A tryptophan on a β-strand of the type III secretion chaperone SycN, from Pseudomonadota, lay at the middle of this site, with leucines and several arginines around it. The binder was an 89-residue miniprotein. All structures and effects on binding described here were predicted by computation, and none was measured.

Target sequence: MELQTERRLEQFLQLADLPASQIASRMEFSMPPFRLYVECLDDHILFTLGREVEPSYQSRALRRLLSACHPARTQGTPIRVWQLRGQQMLSCSPSKESDVNHWLSCLQTLRRLLDIITGGNR

Starting binder: MSEDALERIKRFLGEVRSMELSRDENGDLHLRIELEEMSTDTFAPASFFFDLAELAIELFAPAGYEVVLIVGDDSVTIFLVPDDADDDN

Predicted complex (target, then binder):
Amino acid sequence: MELQTERRLEQFLQLADLPASQIASRMEFSMPPFRLYVECLDDHILFTLGREVEPSYQSRALRRLLSACHPARTQGTPIRVWQLRGQQMLSCSPSKESDVNHWLSCLQTLRRLLDIITGGNR
Amino acid sequence: MSEDALERIKRFLGEVRSMELSRDENGDLHLRIELEEMSTDTFAPASFFFDLAELAIELFAPAGYEVVLIVGDDSVTIFLVPDDADDDN
């Protein structure tokens, strides 16, 4: 990982109010009810936000996420819907030209989509 | 389902134990893929599954399907949902 990328990740974590004490190529953060996964490979950043979804709701939530993440609605930025066991996941891969503010915007978008569509809160 | 599409997916994955295509009662297609030595620890490598989703979309979106990956411990299911079904259900 390049020093510039490491410094940008540190800034991102600080601005997102996440622990910035140690930067690694794969990091995981608890943001209840979500978990955030950050992966850096060849200075390319992938954000994945996931949450557990009740089994009885999983099929409906997955279809709603799929509709909401259609490329026409994401302005060409790839957001991919997938499921890992009981967690429903959204992944976003910002371009290498993106700055930290775009990374924060990506995270806010993933969080909003998962909260609105998979949330069972009252 | 094109046999060429299935071969491209198998080539991408590399170490496939089996592939099974089925259609459920709603008409949705399930491509279940058993993997030889794929580890599915915490999303690693998430970029691998991101790229697999990109390939599946390239192959199946022109046929009118939306794509979802369902990843288990040693399997991946490519779930193909008709994308023109804009229901309010």
């Amino acid at each position: 990982m390049e020093l510039q990328t490491e410094r940008r990740l540190e800034q991102f974590l600080q601005l997102a109010d996440l622990p910035a004490s140690q930067i690694a190529s794969r990091m995981e953060f608890s943001m209840p009810p979500f978990r955030l996964y950050v992966e850096c490979l060849d200075d390319h950043i992938l954000f994945t936000l996931g949450r557990e979804v009740e089994p009885s709701y999983q099929s409906r939530a997955l279809r709603r996420l799929l509709s909401a993440c259609h490329p026409a609605r994401t302005q060409g930025t790839p957001i991919r819907v997938w499921q890992l066991r009981g967690q429903q996941m959204l992944s976003c891969s910002p371009s290498k030209e993106s700055d930290v503010n775009h990374w924060l915007s990506c995270l806010q978008t993933l969080r909003r989509l998962l909260d609105i569509i998979t949330g069972g809160n009252r | 389902m094109s046999e060429d599409a299935l071969e491209r997916i198998k080539r991408f994955l590399g170490e496939v134990r089996s592939m099974e295509l089925s259609r459920d009662e709603n008409g949705d297609l399930h491509l279940r893929i058993e993997l030889e030595e794929m580890s599915t620890d915490t999303f690693a490598p998430a970029s691998f599954f991101f790229d697999l989703a990109e390939l599946a979309i390239e192959l199946f979106a022109p046929a009118g399907y939306e794509v979802v990956l369902i990843v288990g411990d040693d399997s991946v299911t490519i779930f193909l949902v008709p994308d023109d079904a804009d229901d309010d259900n």

The binder's third strand paired with the strand bearing that tryptophan, Trp82, through backbone hydrogen bonds from binder Leu69 and Val71. Its second helix lay across the target's sheet, and its Asp28, Glu54 and Asp73 formed salt bridges with target Arg63, Arg80 and Arg85, respectively.

The first round changed binder Asn26 to Arg, in a loop where the asparagine had no lasting contact with SycN. The calculation favored the edit, and it was kept. The arginine lay against target Arg63, and binder Ile70 came to rest on target Gln83. Arginines can stack despite their like charges, which may explain the gain.

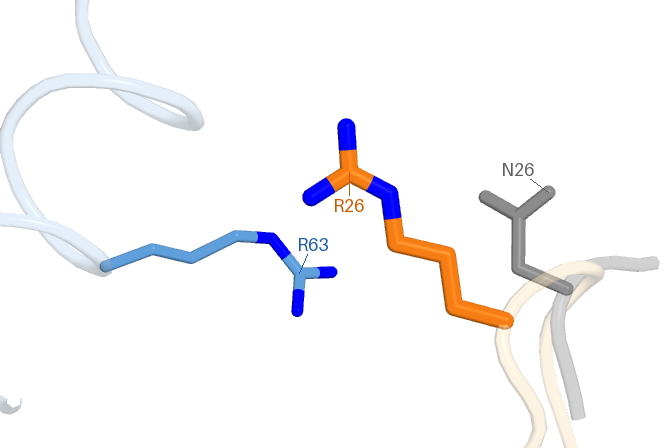
Asn26 to Arg beside target Arg63, with the old side chain gray, the new one orange and target residues blue. Only one of the repeated predictions is pictured each time, with dashes for its possible hydrogen bonds; the discussion ignores those that don't recur across predictions.

Next came Leu69 to Trp, where the binder's third strand made a backbone hydrogen bond to target Gln83. This ranked far worse than the best design so far. No reliable pose emerged, so it could only be inferred that the bulky indole disrupted the strand pairing.

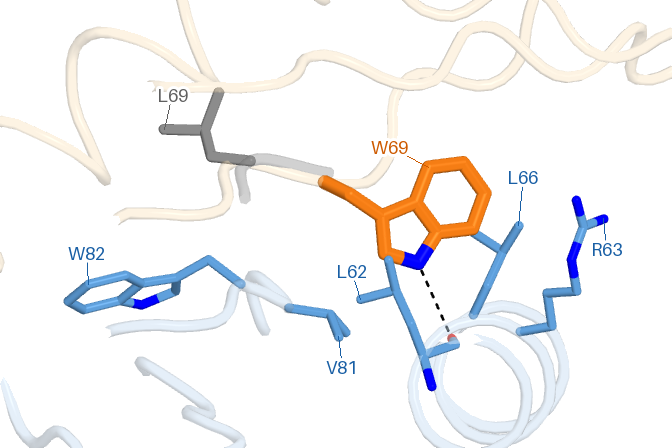
Leu69 to Trp, with target Leu62, Arg63, Leu66, Val81 and Trp82.

Leu69 to Tyr placed a smaller ring at the same position opposite target Gln83. It too was strongly disfavored, and again the binder could not be placed with confidence. The position apparently lacked room for large aromatic side chains.

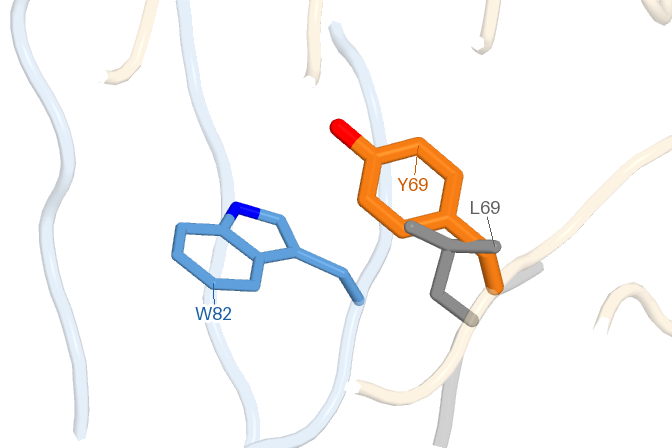
Leu69 to Tyr, with target Trp82.

Further along the binder strand, Val71 to Leu lengthened a residue that rested on target Trp82 and Leu84 and bonded to the backbone of Gln83 and Arg85. The variant ranked far worse. All those contacts survived, and binder Phe43 also reached target Leu84, so the contacts did not explain the loss. Valine's greater preference for strands may have mattered.

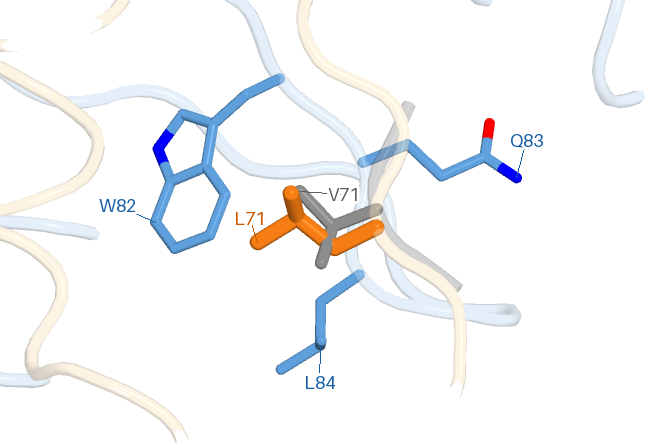
Val71 to Leu, with target Trp82, Gln83 and Leu84.

In the binder's second helix, Thr42 to Ser was paired with Phe43 to Leu. The threonine had grazed target Glu28, Tyr37 and Arg85, while the phenylalanine lay on Glu28. The ranking hardly moved, and neither edit was kept. Neither replacement held a steady contact, suggesting that these positions contributed little in this design.

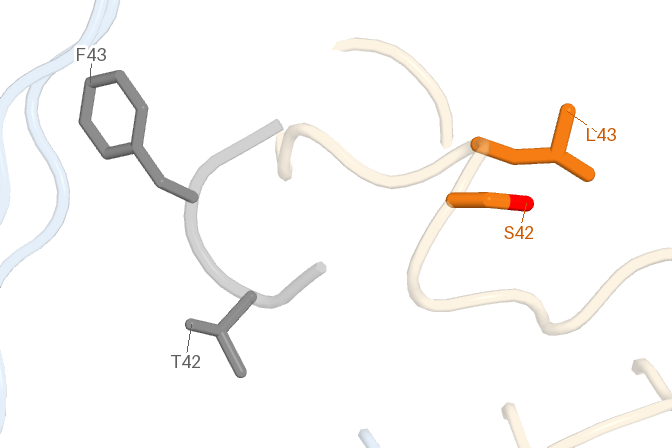
Thr42 to Ser and Phe43 to Leu, with the old binder overlaid on the new pose and no target residue near enough to draw.

Binder Phe43 to Val, alone, also removed the ring that met target Glu28. The calculation was indifferent. Valine fell short of the target, so that contact again seemed dispensable.

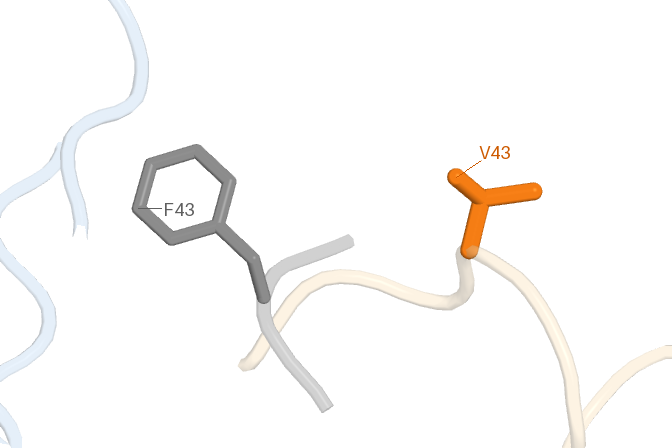
Phe43 to Val, with the old binder overlaid on the new pose and no target residue in range.

Ile57 to Thr altered a binder helix residue that leaned on target Arg80. It ranked about the same, and isoleucine stayed. Threonine only brushed the arginine, implying that close packing here was not essential.

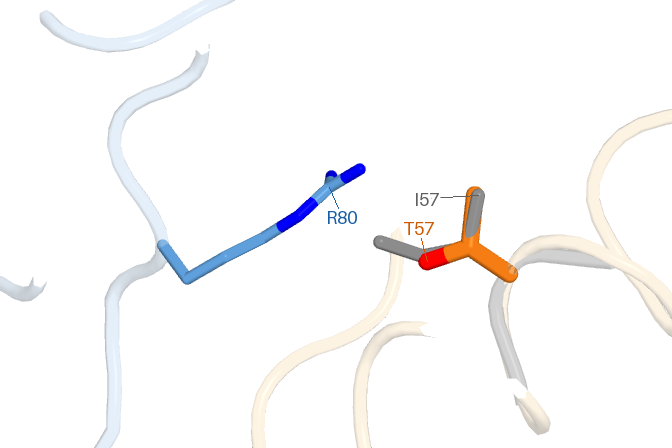
Ile57 to Thr, with target Arg80.

Val68 to Gly removed a side chain of the binder's third strand that by then touched target Leu62 and Val81. This ranked better and was carried forward. Glycine only skimmed target Leu66 and Val81, but binder Leu69 gained a backbone hydrogen bond to target Val81 and packing against Trp82. Binder Glu66, Ile70 and Val81 lost contacts. Although glycine is usually poor in strands, removing bulk probably let these two draw closer.

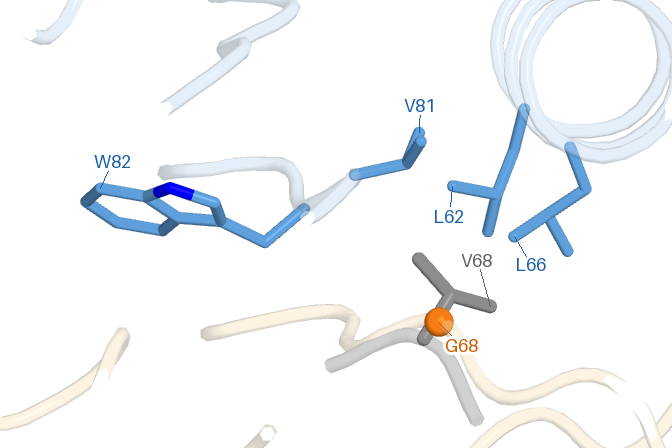
Val68 to Gly, with target Leu62, Leu66, Val81 and Trp82.

The following round combined Pro45 to Leu and Glu54 to Asn in the binder helix. The proline had lightly touched target Arg26 and Glu39, and the glutamate had formed the salt bridge to Arg80. The pair was favored and joined the best design so far. Leucine settled on target Leu84, and asparagine hydrogen-bonded to Arg80. Binder Asp41 gained a salt bridge to target Arg26, and binder Thr42 and Phe43 met target Tyr37 and Arg26, while binder Thr40 and Ala46 lost contacts. Replacing proline may have reseated the start of the helix, but neither edit was tested alone.

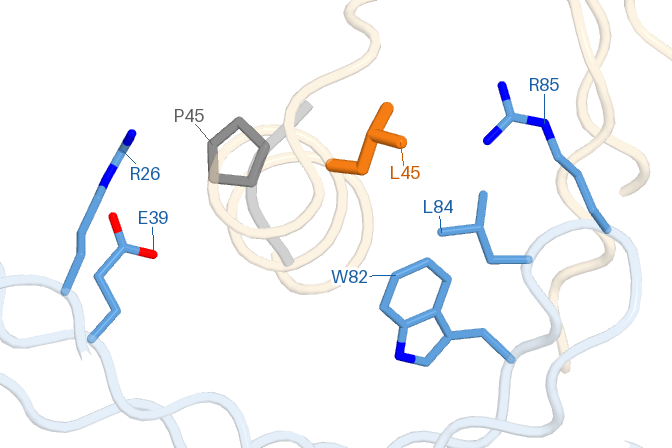
Pro45 to Leu, with target Arg26, Glu39, Trp82, Leu84 and Arg85.

Binder Ala44 to Glu came with Phe50 to Asn. The alanine had just reached target Arg26, whereas the phenylalanine covered target Leu46, Arg80, Ser91, Cys92 and Ser93. The calculation disfavored the combination. Glutamate still only grazed Arg26, and asparagine retained Leu46 alone. Losing the ring's broad footprint was the likelier cause, despite new packing by binder Leu45 and Glu66, though the edits were not separated.

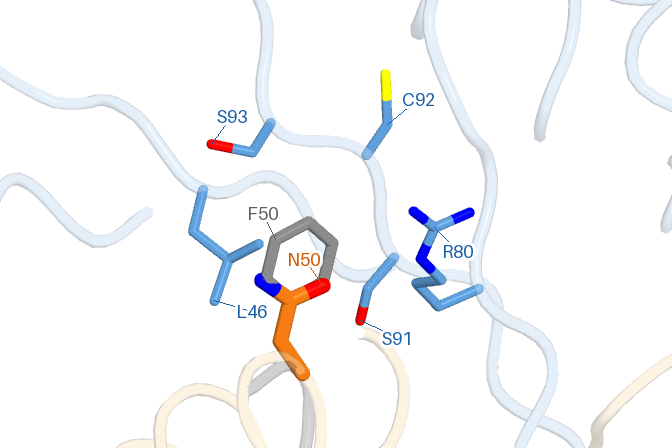
Phe50 to Asn, with target Leu46, Arg80, Ser91, Cys92 and Ser93.

Ala44 to Gln put a neutral side chain at the same binder position, on the fringe of target Arg26. The ranking was essentially unchanged. Glutamine made the same glancing contact, as expected of a position at the rim of the interface.

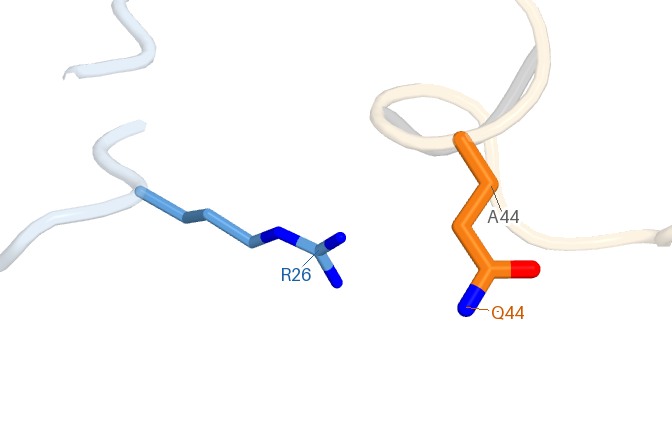
Ala44 to Gln, with target Arg26.

On the binder's fourth strand, Val81 to Ser replaced a residue lying against target Arg63. It was neither favored nor disfavored, and valine remained. Serine lost the contact while binder Asp24 formed a salt bridge to that arginine, perhaps in compensation.

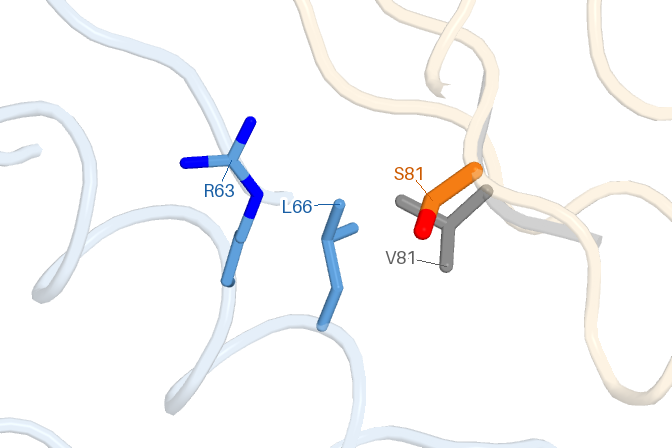
Binder Val81 to Ser, with target Arg63 and Leu66.

Binder Arg26 to Glu was then tried with Phe43 to Leu. The arginine had rested on target Arg63, and the phenylalanine now spanned target Arg26, Met27, Glu28, Tyr37 and Glu39. Together they ranked worse. Glutamate touched Arg63 without forming a salt bridge, and leucine made no lasting contact. Binder Leu45 left target Leu84, although binder Ala46 and Ser47 gained contacts. The once dispensable ring may have become useful as its contacts widened, but the charge reversal could also have been responsible.

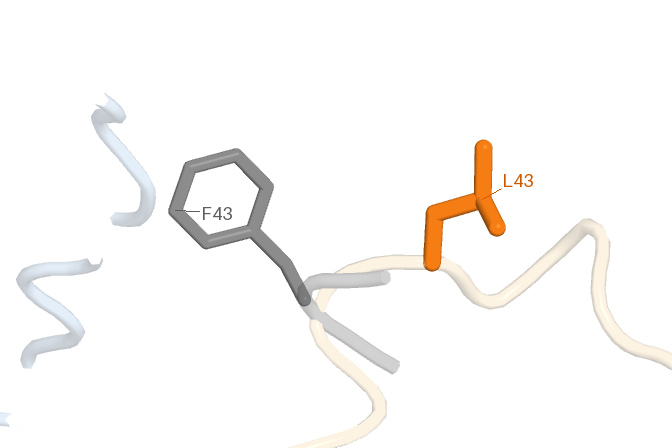
Phe43 to Leu, with the old binder superposed on the new pose and no target residue close enough to show.

Phe50 to Tyr added a hydroxyl to the binder ring covering target Leu46, Arg80 and Ser91 through Ser93. It ranked level with the best design so far and was not adopted. Tyrosine preserved the whole footprint, suggesting that either ring suited this patch.

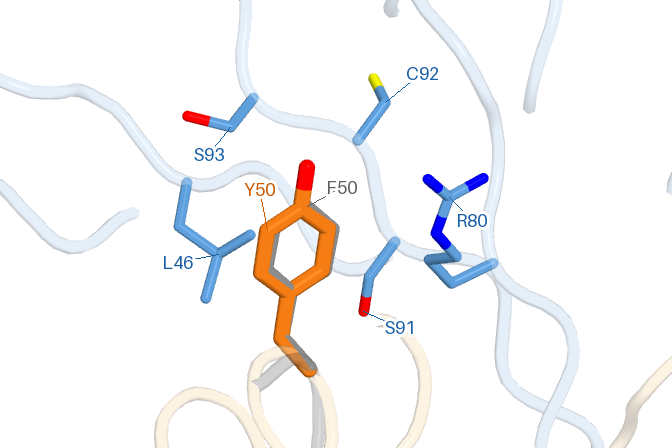
Phe50 to Tyr, with target Leu46, Arg80, Ser91, Cys92 and Ser93.

Phe50 to Tyr was repeated alongside Leu69 to Val. Binder Leu69 had been bonded to the backbone of target Val81 and Gln83, with its side chain on Trp82. This pair was disfavored. Tyrosine's contacts and the backbone bonds persisted, but valine did not reach Trp82, which binder Leu45 now touched. Since tyrosine alone was neutral, the shorter side chain at 69 was probably at fault.

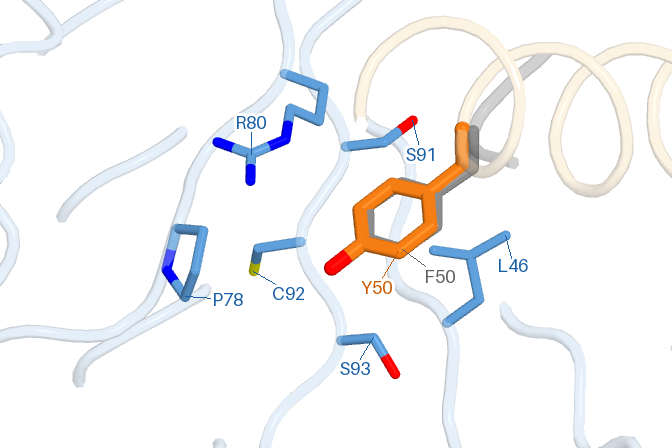
Phe50 to Tyr, with target Leu46, Pro78, Arg80 and Ser91 through Ser93.

Another round joined binder Ser47 to Tyr with Val71 to Leu. The serine had skimmed target Glu39 and Leu46 from the helix, and the valine still sat on target Trp82 and Leu84. The result ranked far worse. Tyrosine packed against target Glu39, Leu41 and Leu46 and bonded to the backbone of Leu41 and His44. The new leucine, however, lost Trp82 and the backbone bond to Arg85, and other losses included the salt bridge from binder Asp73. Its earlier showing alone made Val71 to Leu the likely cause.

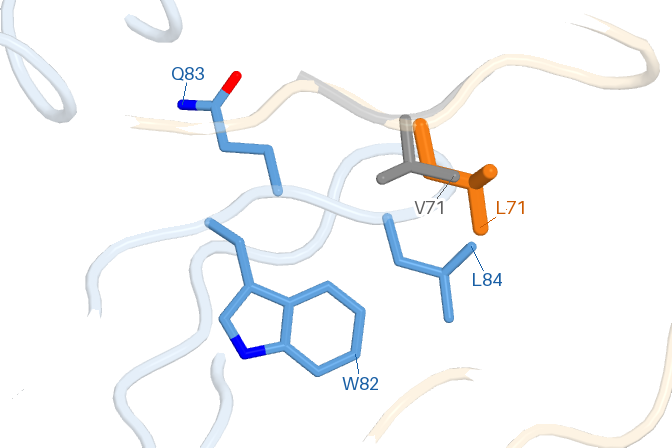
Val71 to Leu, with target Trp82, Gln83 and Leu84.

Binder Ala44 to Lys brought a positive charge to where alanine grazed target Arg26. The calculation showed no preference, and alanine stayed. Lysine's contact was equally faint, presumably too slight for charge to matter.

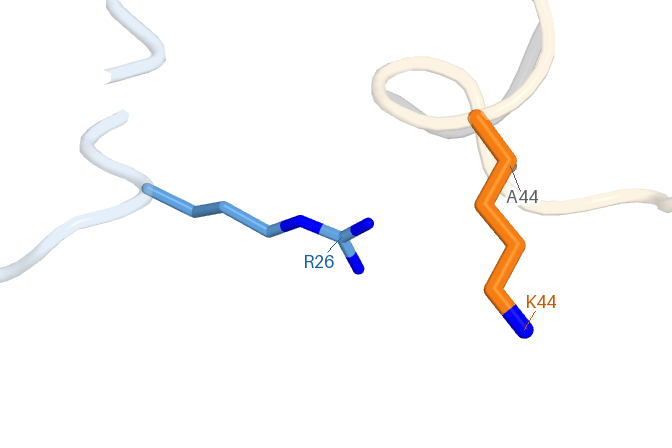
Ala44 to Lys, with target Arg26.

Phe49 to Ala in the binder helix was combined with Glu66 to Lys in its third strand. The phenylalanine had lain on target Trp82, and the glutamate had brushed target Leu66, Ser67 and His70. The variant ranked better, and both edits were kept. Alanine still met Trp82, and lysine packed along Leu66 and Ser67, while binder Phe43 lost target Glu28 and binder Val71 lost its bond to Arg85. Less crowding at the tryptophan or closer packing on the target helix could have helped, but their shares were unknown.

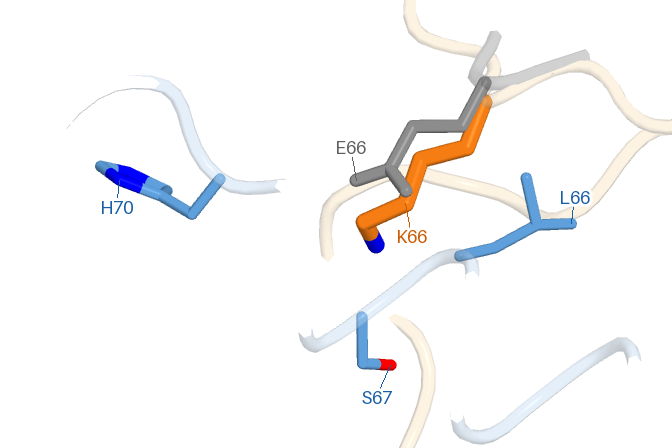
Binder Glu66 to Lys, with target Leu66, Ser67 and His70.

That variant was the best overall. It carried Asn26 to Arg, Pro45 to Leu, Phe49 to Ala, Glu54 to Asn, Glu66 to Lys and Val68 to Gly, ranked far better than the start, and had a confidently predicted interface.

Final binder: MSEDALERIKRFLGEVRSMELSRDERGDLHLRIELEEMSTDTFALASFAFDLANLAIELFAPAGYKVGLIVGDDSVTIFLVPDDADDDN

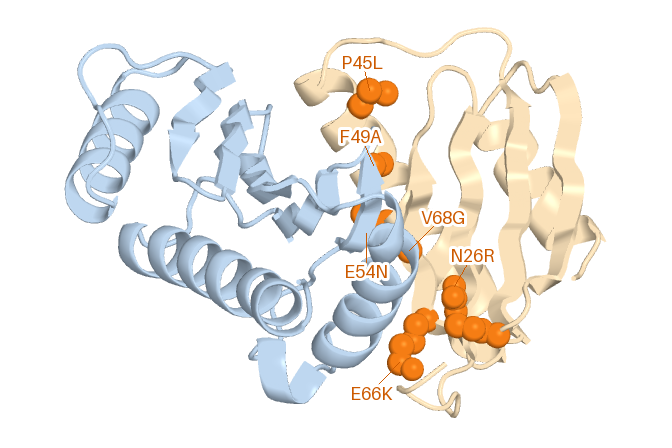
The final complex, with SycN pale blue, the binder pale orange and side chains that differ from the start as orange spheres.

The predictions favored a binder strand paired closely with target Val81 to Gln83, with glycine at binder position 68, leucine at 69 and valine at 71. On the binder helix, they favored phenylalanine or tyrosine at 50, over target Leu46, Arg80 and Ser91 through Ser93. Binder Leu45 with Asn54, and Ala49 with Lys66, were favored as pairs, leaving aliphatic side chains around target Trp82. Arginine at binder position 26 was preferred to asparagine even beside target Arg63, so charge alone was a poor guide. Binder positions 44, 57 and 81 tolerated the single edits tried, while Phe43 seemed worth keeping once its contacts had widened. The changes to avoid, by these predictions, were large rings at 69 and leucine at 71, and probably also valine at 69 and a small polar residue at 50.